Student: The target is NADH-quinone oxidoreductase subunit C from Synergistota. Its site presents a strand edge that needs hydrogen-bond partners, among hydrophobic side chains and charged loops. How can a 66-residue minibinder suit all of these?

Target: MYKAMLNFEARPAEELKSFLEEKLGNKIKNIEIRARTAGKEEKVAFHDLWISCSKDALIELVDLLSEFDFPIFHVISGDDVGDCILLNYHFSLFSSAGRGKRLGVVVSVLVPKNELSVPSLYDRIPGIEYSEREMHEMLGVFFESLPDRSLVFLPEDWDEKVHPWRRDESGLSSRHIRELS

Starting binder: RKLQDVEPEEYDEEDNDPSTFIIRFDDGVSYSVERKPGTTKFLVEGDKVYLIDKDGNETEAKLYDN

Predicted starting complex, target first:
Amino acid sequence: MYKAMLNFEARPAEELKSFLEEKLGNKIKNIEIRARTAGKEEKVAFHDLWISCSKDALIELVDLLSEFDFPIFHVISGDDVGDCILLNYHFSLFSSAGRGKRLGVVVSVLVPKNELSVPSLYDRIPGIEYSEREMHEMLGVFFESLPDRSLVFLPEDWDEKVHPWRRDESGLSSRHIRELS
Amino acid sequence: RKLQDVEPEEYDEEDNDPSTFIIRFDDGVSYSVERKPGTTKFLVEGDKVYLIDKDGNETEAKLYDN
């Protein structure tokens, strides 16, 4: 039976940062706490934890986050940065503790184009499916163990070897651009 | 049915202790849920939500359609 635990008692971002550093060690490439303001007239301060980790640590990282609170998934953003595709996973912890106590968590991984695969988070966070399928169709990233990799946003008859957000030979050409319009 | 999202139903920039939440499941269905005073956690299990207090006592929450 599926279970999720939501915690109304937020914990400090520094506590999570120290925990992740202890558990993941050198699999964390960078981890930092950022402050931002939001809300009417910027009266509410939020903290975000920004984590860069190896792609092979992604599942373990999510399991460790879940020890603090069920991660609410928002979106994956992706960018072709040359030799790699950069993926940024956007989560929140402590969403149930109130807007001003919510901790944003952004997990960045680099996926090398010569090994363009990453583990799917679908088994932990089923709401991630369409974002993973979007990254696959737009950037060519293969999500290991994702049950459905079919197109979501591109037309049904799209050439699946063409990935519109790539900046290399797998991306759009002027011919493809005219056909899209 | 799996949990997709939870957020306070009312946002009060000066009050970070909300009492009513919207819980959305991955099939697109959502409910409003009231937090009892003393609740420290929600447990979402299948299509039910339980309120858990600091002593570990569980009470099934009433779900209001949205």

Tutor: Every structure and binding outcome here is computed, with no experiment behind it. The binder lies along that edge, its T40, F42, V44 and G46 making backbone hydrogen bonds with target F8, L6, A4 and Y2, respectively. Each round is compared with the parent, the best design so far.

Student: Would dropping F42L mean missing a better binder?

Tutor: Yes, it is predicted to bind better and becomes the parent. Leucine keeps this strand position's backbone bond to target L6 and its contacts with L6 and F8, while binder N16 gains a hydrogen bond to target R99. The smaller hydrophobic side chain may fit more comfortably.

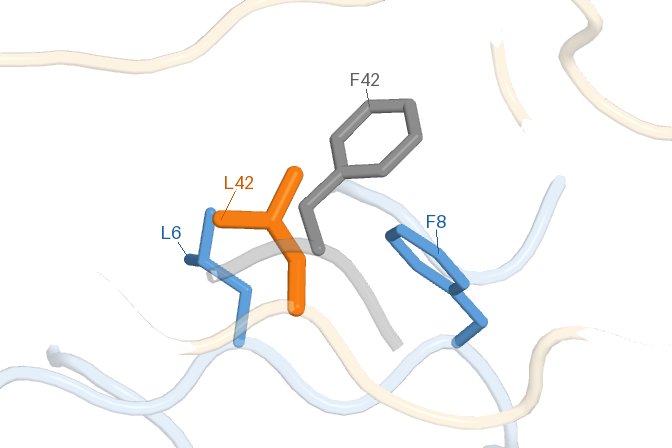
F42L beside target L6 and F8, with the old side chain gray, the new one orange and target residues blue. Throughout, dashed lines are the polar contacts of just the one model drawn; the text counts only contacts that most of the models share.

Student: Does V44R reduce the binder's hold?

Tutor: Yes, the predicted hold drops sharply. Arginine keeps the strand's backbone bond to target A4 and reaches Y2, but binder K2 loses its salt bridge to target D123, and binder N16 its bond to R99. A long, charged side chain probably suits this nonpolar spot poorly.

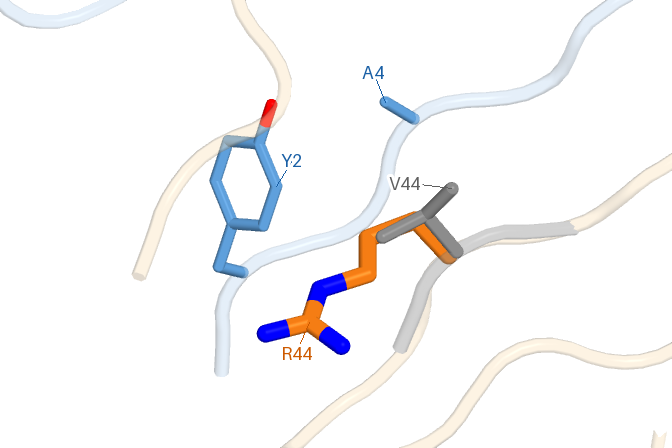
V44R beside target Y2 and A4.

Student: Does V44L weaken or strengthen binding?

Tutor: Neither; predicted binding is steady, so the parent stays. Leucine preserves the backbone bond and adds contact with target Y2 and A4. Extra hydrocarbon seems tolerated here, though more contact does not guarantee improvement.

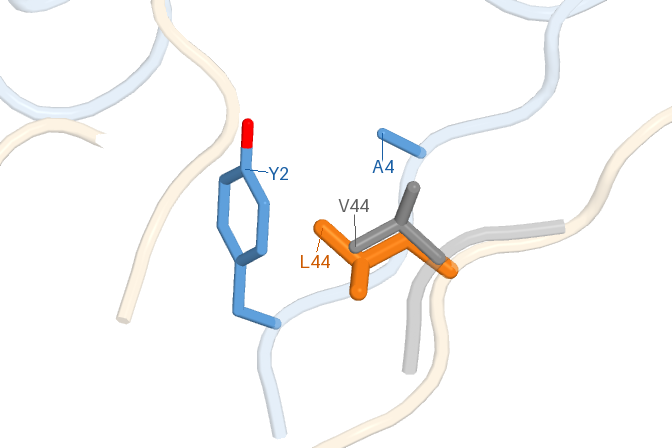
V44L beside target Y2 and A4.

Student: Does T40Y/K41Y make a better or a worse binder?

Tutor: A far worse one, by prediction. On the pairing strand, binder position 40 still bonds to the backbone of target F8 and touches E9, while 41 still meets target M5. These contacts don't explain the decline, and neither tyrosine can be blamed alone.

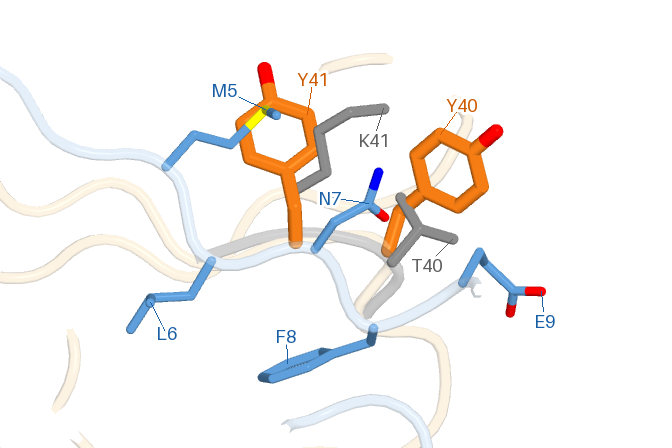
T40Y/K41Y beside target M5 through E9.

Student: Would I miss a better binder by skipping D5P?

Tutor: No, predicted binding declines. Aspartate only grazes target I72, whereas proline rests against F70 and I72. However, the binder loses K2's salt bridge, Q4's contact with target G127 and V6's with target L6. Proline's constrained backbone may distort this first strand.

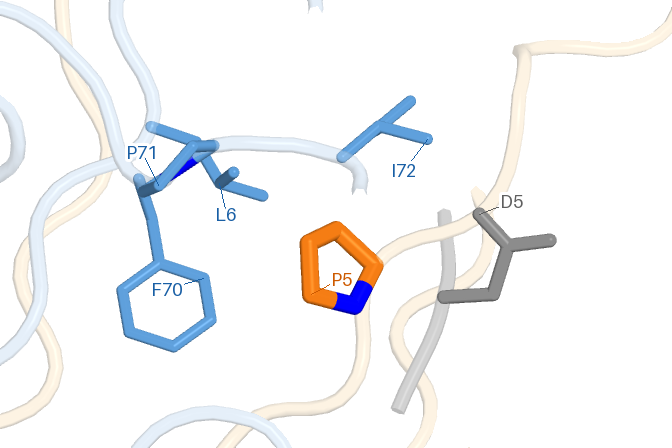
D5P beside target L6, F70, P71 and I72.

Student: Does I23L/V44I loosen the hold?

Tutor: No, the modelled hold becomes firmer, and this is the new parent. I44 adds contact with target Y2 and A4 while keeping its backbone bond. L23, in the second strand, now brushes target L6, and binder V6 gains contact with target I72. Snugger hydrophobic packing is plausible, but neither substitution is tested alone.

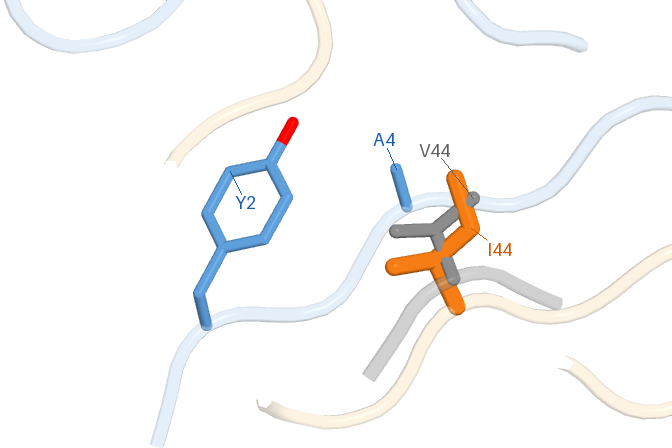
V44I beside target Y2 and A4.

Student: Is binding weaker or stronger with D17F/L42I?

Tutor: Weaker, in the prediction. In the second strand, F17 settles against target A97, where aspartate only skims A97 and G98. I42 keeps leucine's contacts, but binder I44 loses target Y2. Branching near the backbone at 42 might disturb the packing, though F17 could equally be responsible.

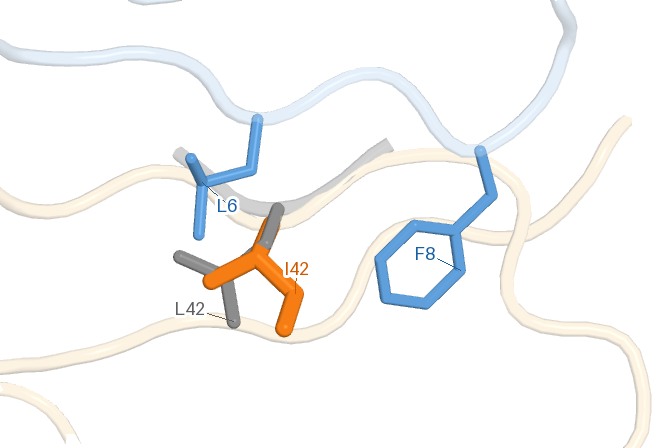
L42I beside target L6 and F8.

Student: Is the binder better or worse with D5F/R35V?

Tutor: Neither; it is predicted to be comparable, and the parent stays. F5 makes fuller contact with target I72, and V35, in the third strand, touches target F8 as arginine does. That contact may not need a charge, although opposing effects could cancel.

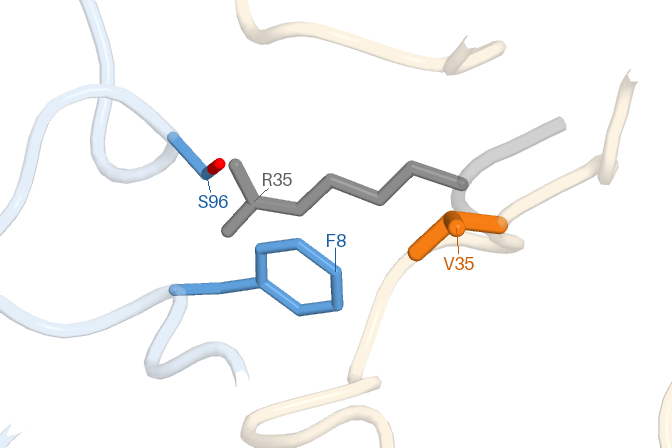
R35V beside target F8 and S96.

Student: Would leaving out L42Y cost me a better binder?

Tutor: No, computed binding declines. Tyrosine retains the contacts with target L6 and F8, but target Y2 loses both its contact with binder I44 and its backbone bond to G46. Since phenylalanine also trails leucine, an aromatic ring may be too bulky here.

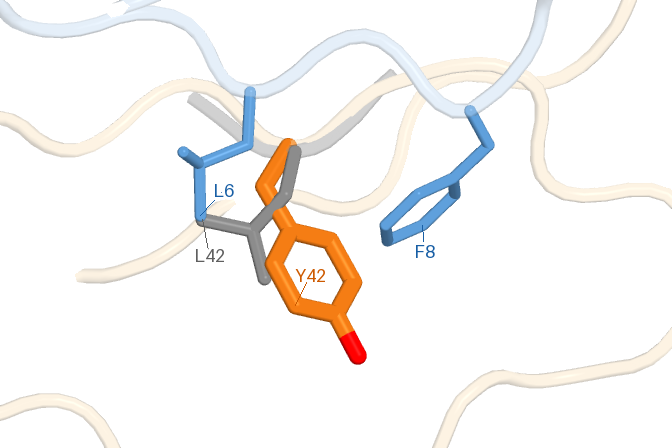
L42Y beside target L6 and F8.

Student: Does N16D reduce the hold?

Tutor: No, the predicted hold is unaffected. This second-strand residue goes from leaning on target R99 to making a backbone hydrogen bond with it. No salt bridge appears despite the opposite charges, and the parent keeps N16.

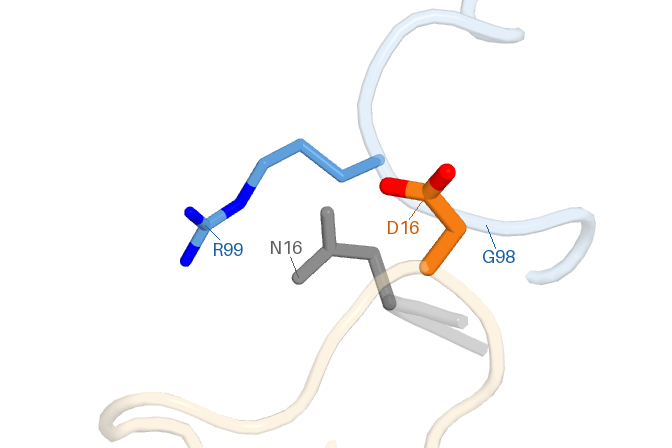
N16D beside target G98 and R99.

Student: Does K41V weaken or strengthen binding?

Tutor: Neither, in the model, so K41 stays. Both side chains lie against target M5, suggesting that this contact relies on hydrocarbon more than on lysine's charge.

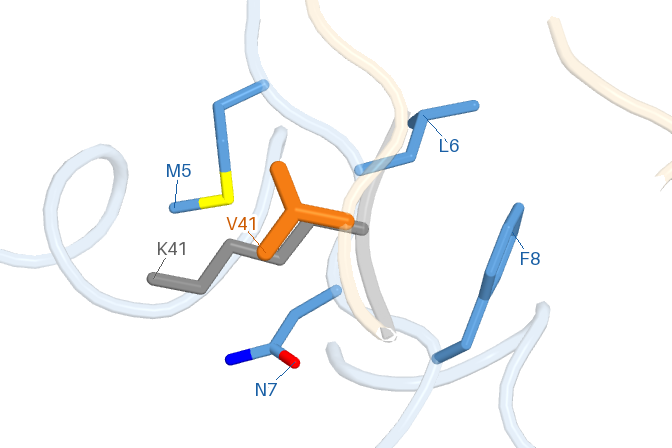
K41V beside target M5 through F8.

Student: Does L23R/K41R give a better or a worse binder?

Tutor: A much worse one, by prediction. R23 loses leucine's light touch on target L6, R41 reaches N7 as well as M5, and the binder shifts position. Its K2 loses a hydrogen bond to target D123, while its L3 and Q4 part from target F70 and G127. Charge at hydrophobic position 23 is a likely cause, but is not isolated.

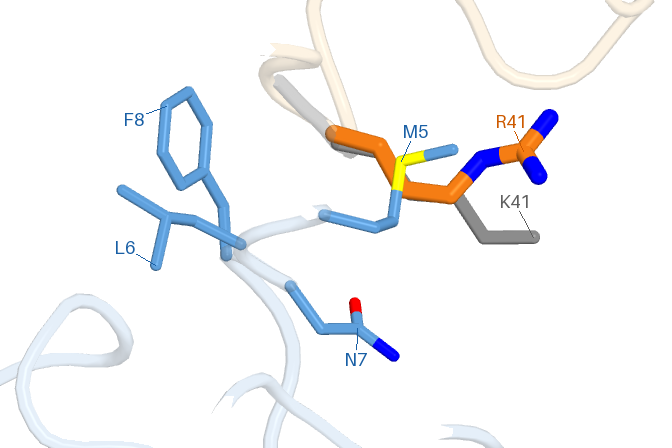
K41R beside target M5 through F8.

Student: If I drop K2M, am I missing a better binder?

Tutor: No, it is expected to bind about the same, so K2 stays. This loop residue gives up its salt bridge and hydrogen bond to target D123, but methionine lies along Y2, D123, R124 and P126. Broader packing may compensate.

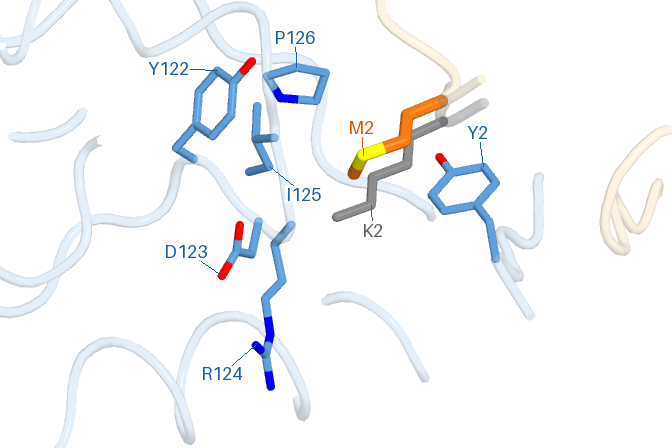
K2M beside target Y2 and Y122 through P126.

Student: Does Y11E loosen the hold?

Tutor: No, the computed hold is much the same. Tyrosine in the first strand touches target R99, while glutamate finds no lasting partner, so that contact seems dispensable. The parent is unchanged.

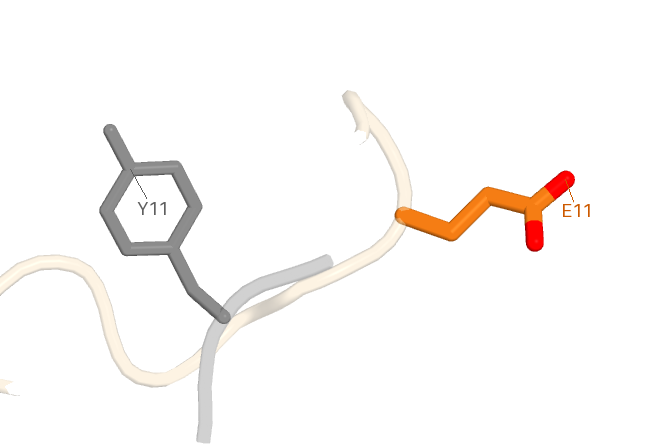
Y11E, with the old binder laid onto the new pose and no target residue close enough to draw.

Student: Is binding weaker or stronger with E45W?

Tutor: Neither; predicted binding is steady, and E45 stays. At the end of the pairing strand, tryptophan trades the salt bridge with target K3 for contact spanning M1 and K3, apparently an even exchange.

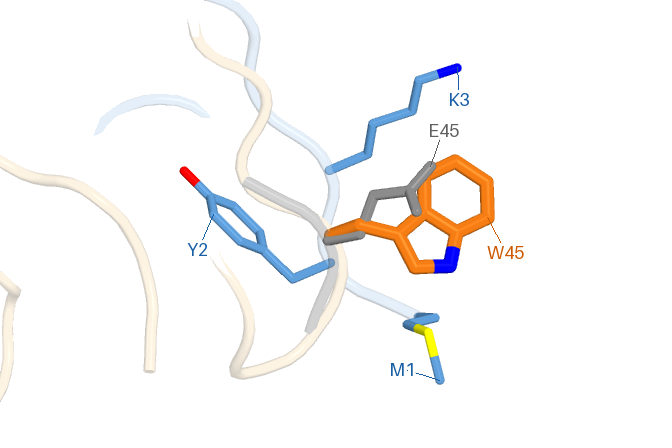
E45W beside target M1, Y2 and K3.

Student: Does K2I make the binder better or worse?

Tutor: Worse, in the prediction. Isoleucine keeps target Y2 and P126 but loses the bonds to D123. Methionine loses those without penalty, so the trouble may be that shorter, branched isoleucine offers no replacement contact with D123 and R124.

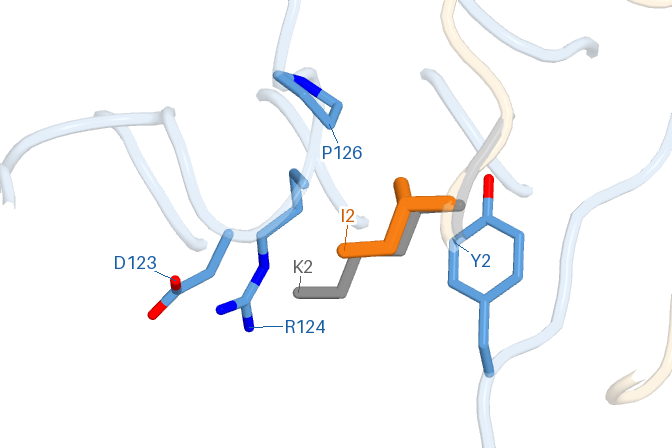
K2I beside target Y2, D123, R124 and P126.

Student: Would dropping D17K mean missing a better binder?

Tutor: Yes, it is predicted to bind better and becomes the parent. Aspartate hardly reaches target A97 and G98, whereas lysine lies against F8 and hydrogen-bonds to its backbone. Binder N16 also gains hydrogen bonding to target R99, and binder P18 replaces F21 against target S96. Lysine's long hydrocarbon stem and amine tip plausibly suit both F8's ring and its backbone.

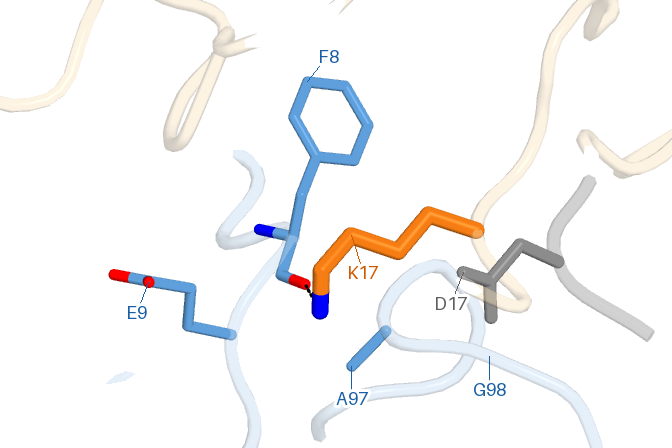
D17K beside target F8, E9, A97 and G98.

Student: Does K17R/L42M reduce the hold?

Tutor: Yes, the predicted hold is reduced. R17 loses the hydrogen bond and only grazes target F8, E9, A97 and G98. M42 keeps leucine's contacts, but binder I44 loses target Y2. Positive charge alone may not suffice at 17, though methionine could also be at fault.

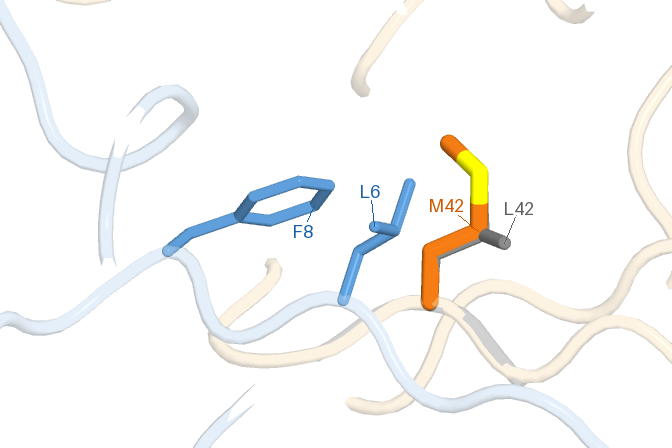
L42M beside target L6 and F8.

Student: Which design is best overall?

Tutor: The one carrying D17K/I23L/F42L/V44I. It is predicted to bind far better than the start, with a confidently modelled interface.

Its sequence: RKLQDVEPEEYDEEDNKPSTFILRFDDGVSYSVERKPGTTKLLIEGDKVYLIDKDGNETEAKLYDN

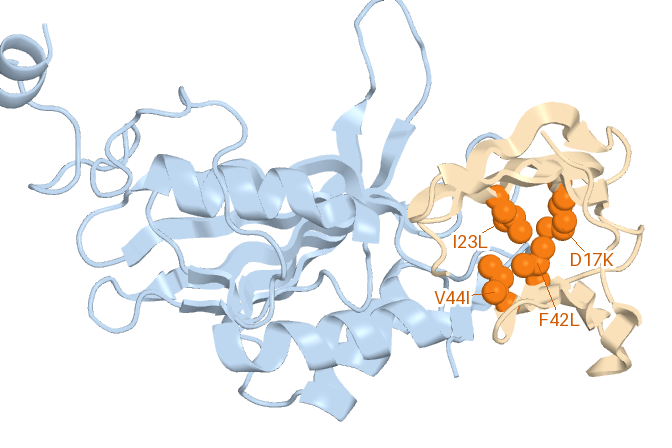
The whole final complex, with the target pale blue, the binder pale orange and side chains differing from the start as orange spheres.

Student: What does this target want from a binder?

Tutor: The predictions favor backbone pairing from binder positions 40, 42, 44 and 46 to target F8, L6, A4 and Y2, supported by aliphatic side chains: leucine at 42, and isoleucine at 44 together with leucine at 23. They favor lysine at 17 to reach target F8, and a long, unbranched lysine or methionine at 2 to reach target D123. Binder positions 11, 16, 41 and 45 each tolerate the single substitution tried there.

They disfavor aromatic rings at 42, arginine at 44, proline at 5 and isoleucine at 2. T40Y/K41Y and L23R/K41R are strongly disfavored as pairs, and D17F/L42I and K17R/L42M less so. A new local contact is best judged alongside whatever the rest of the interface loses.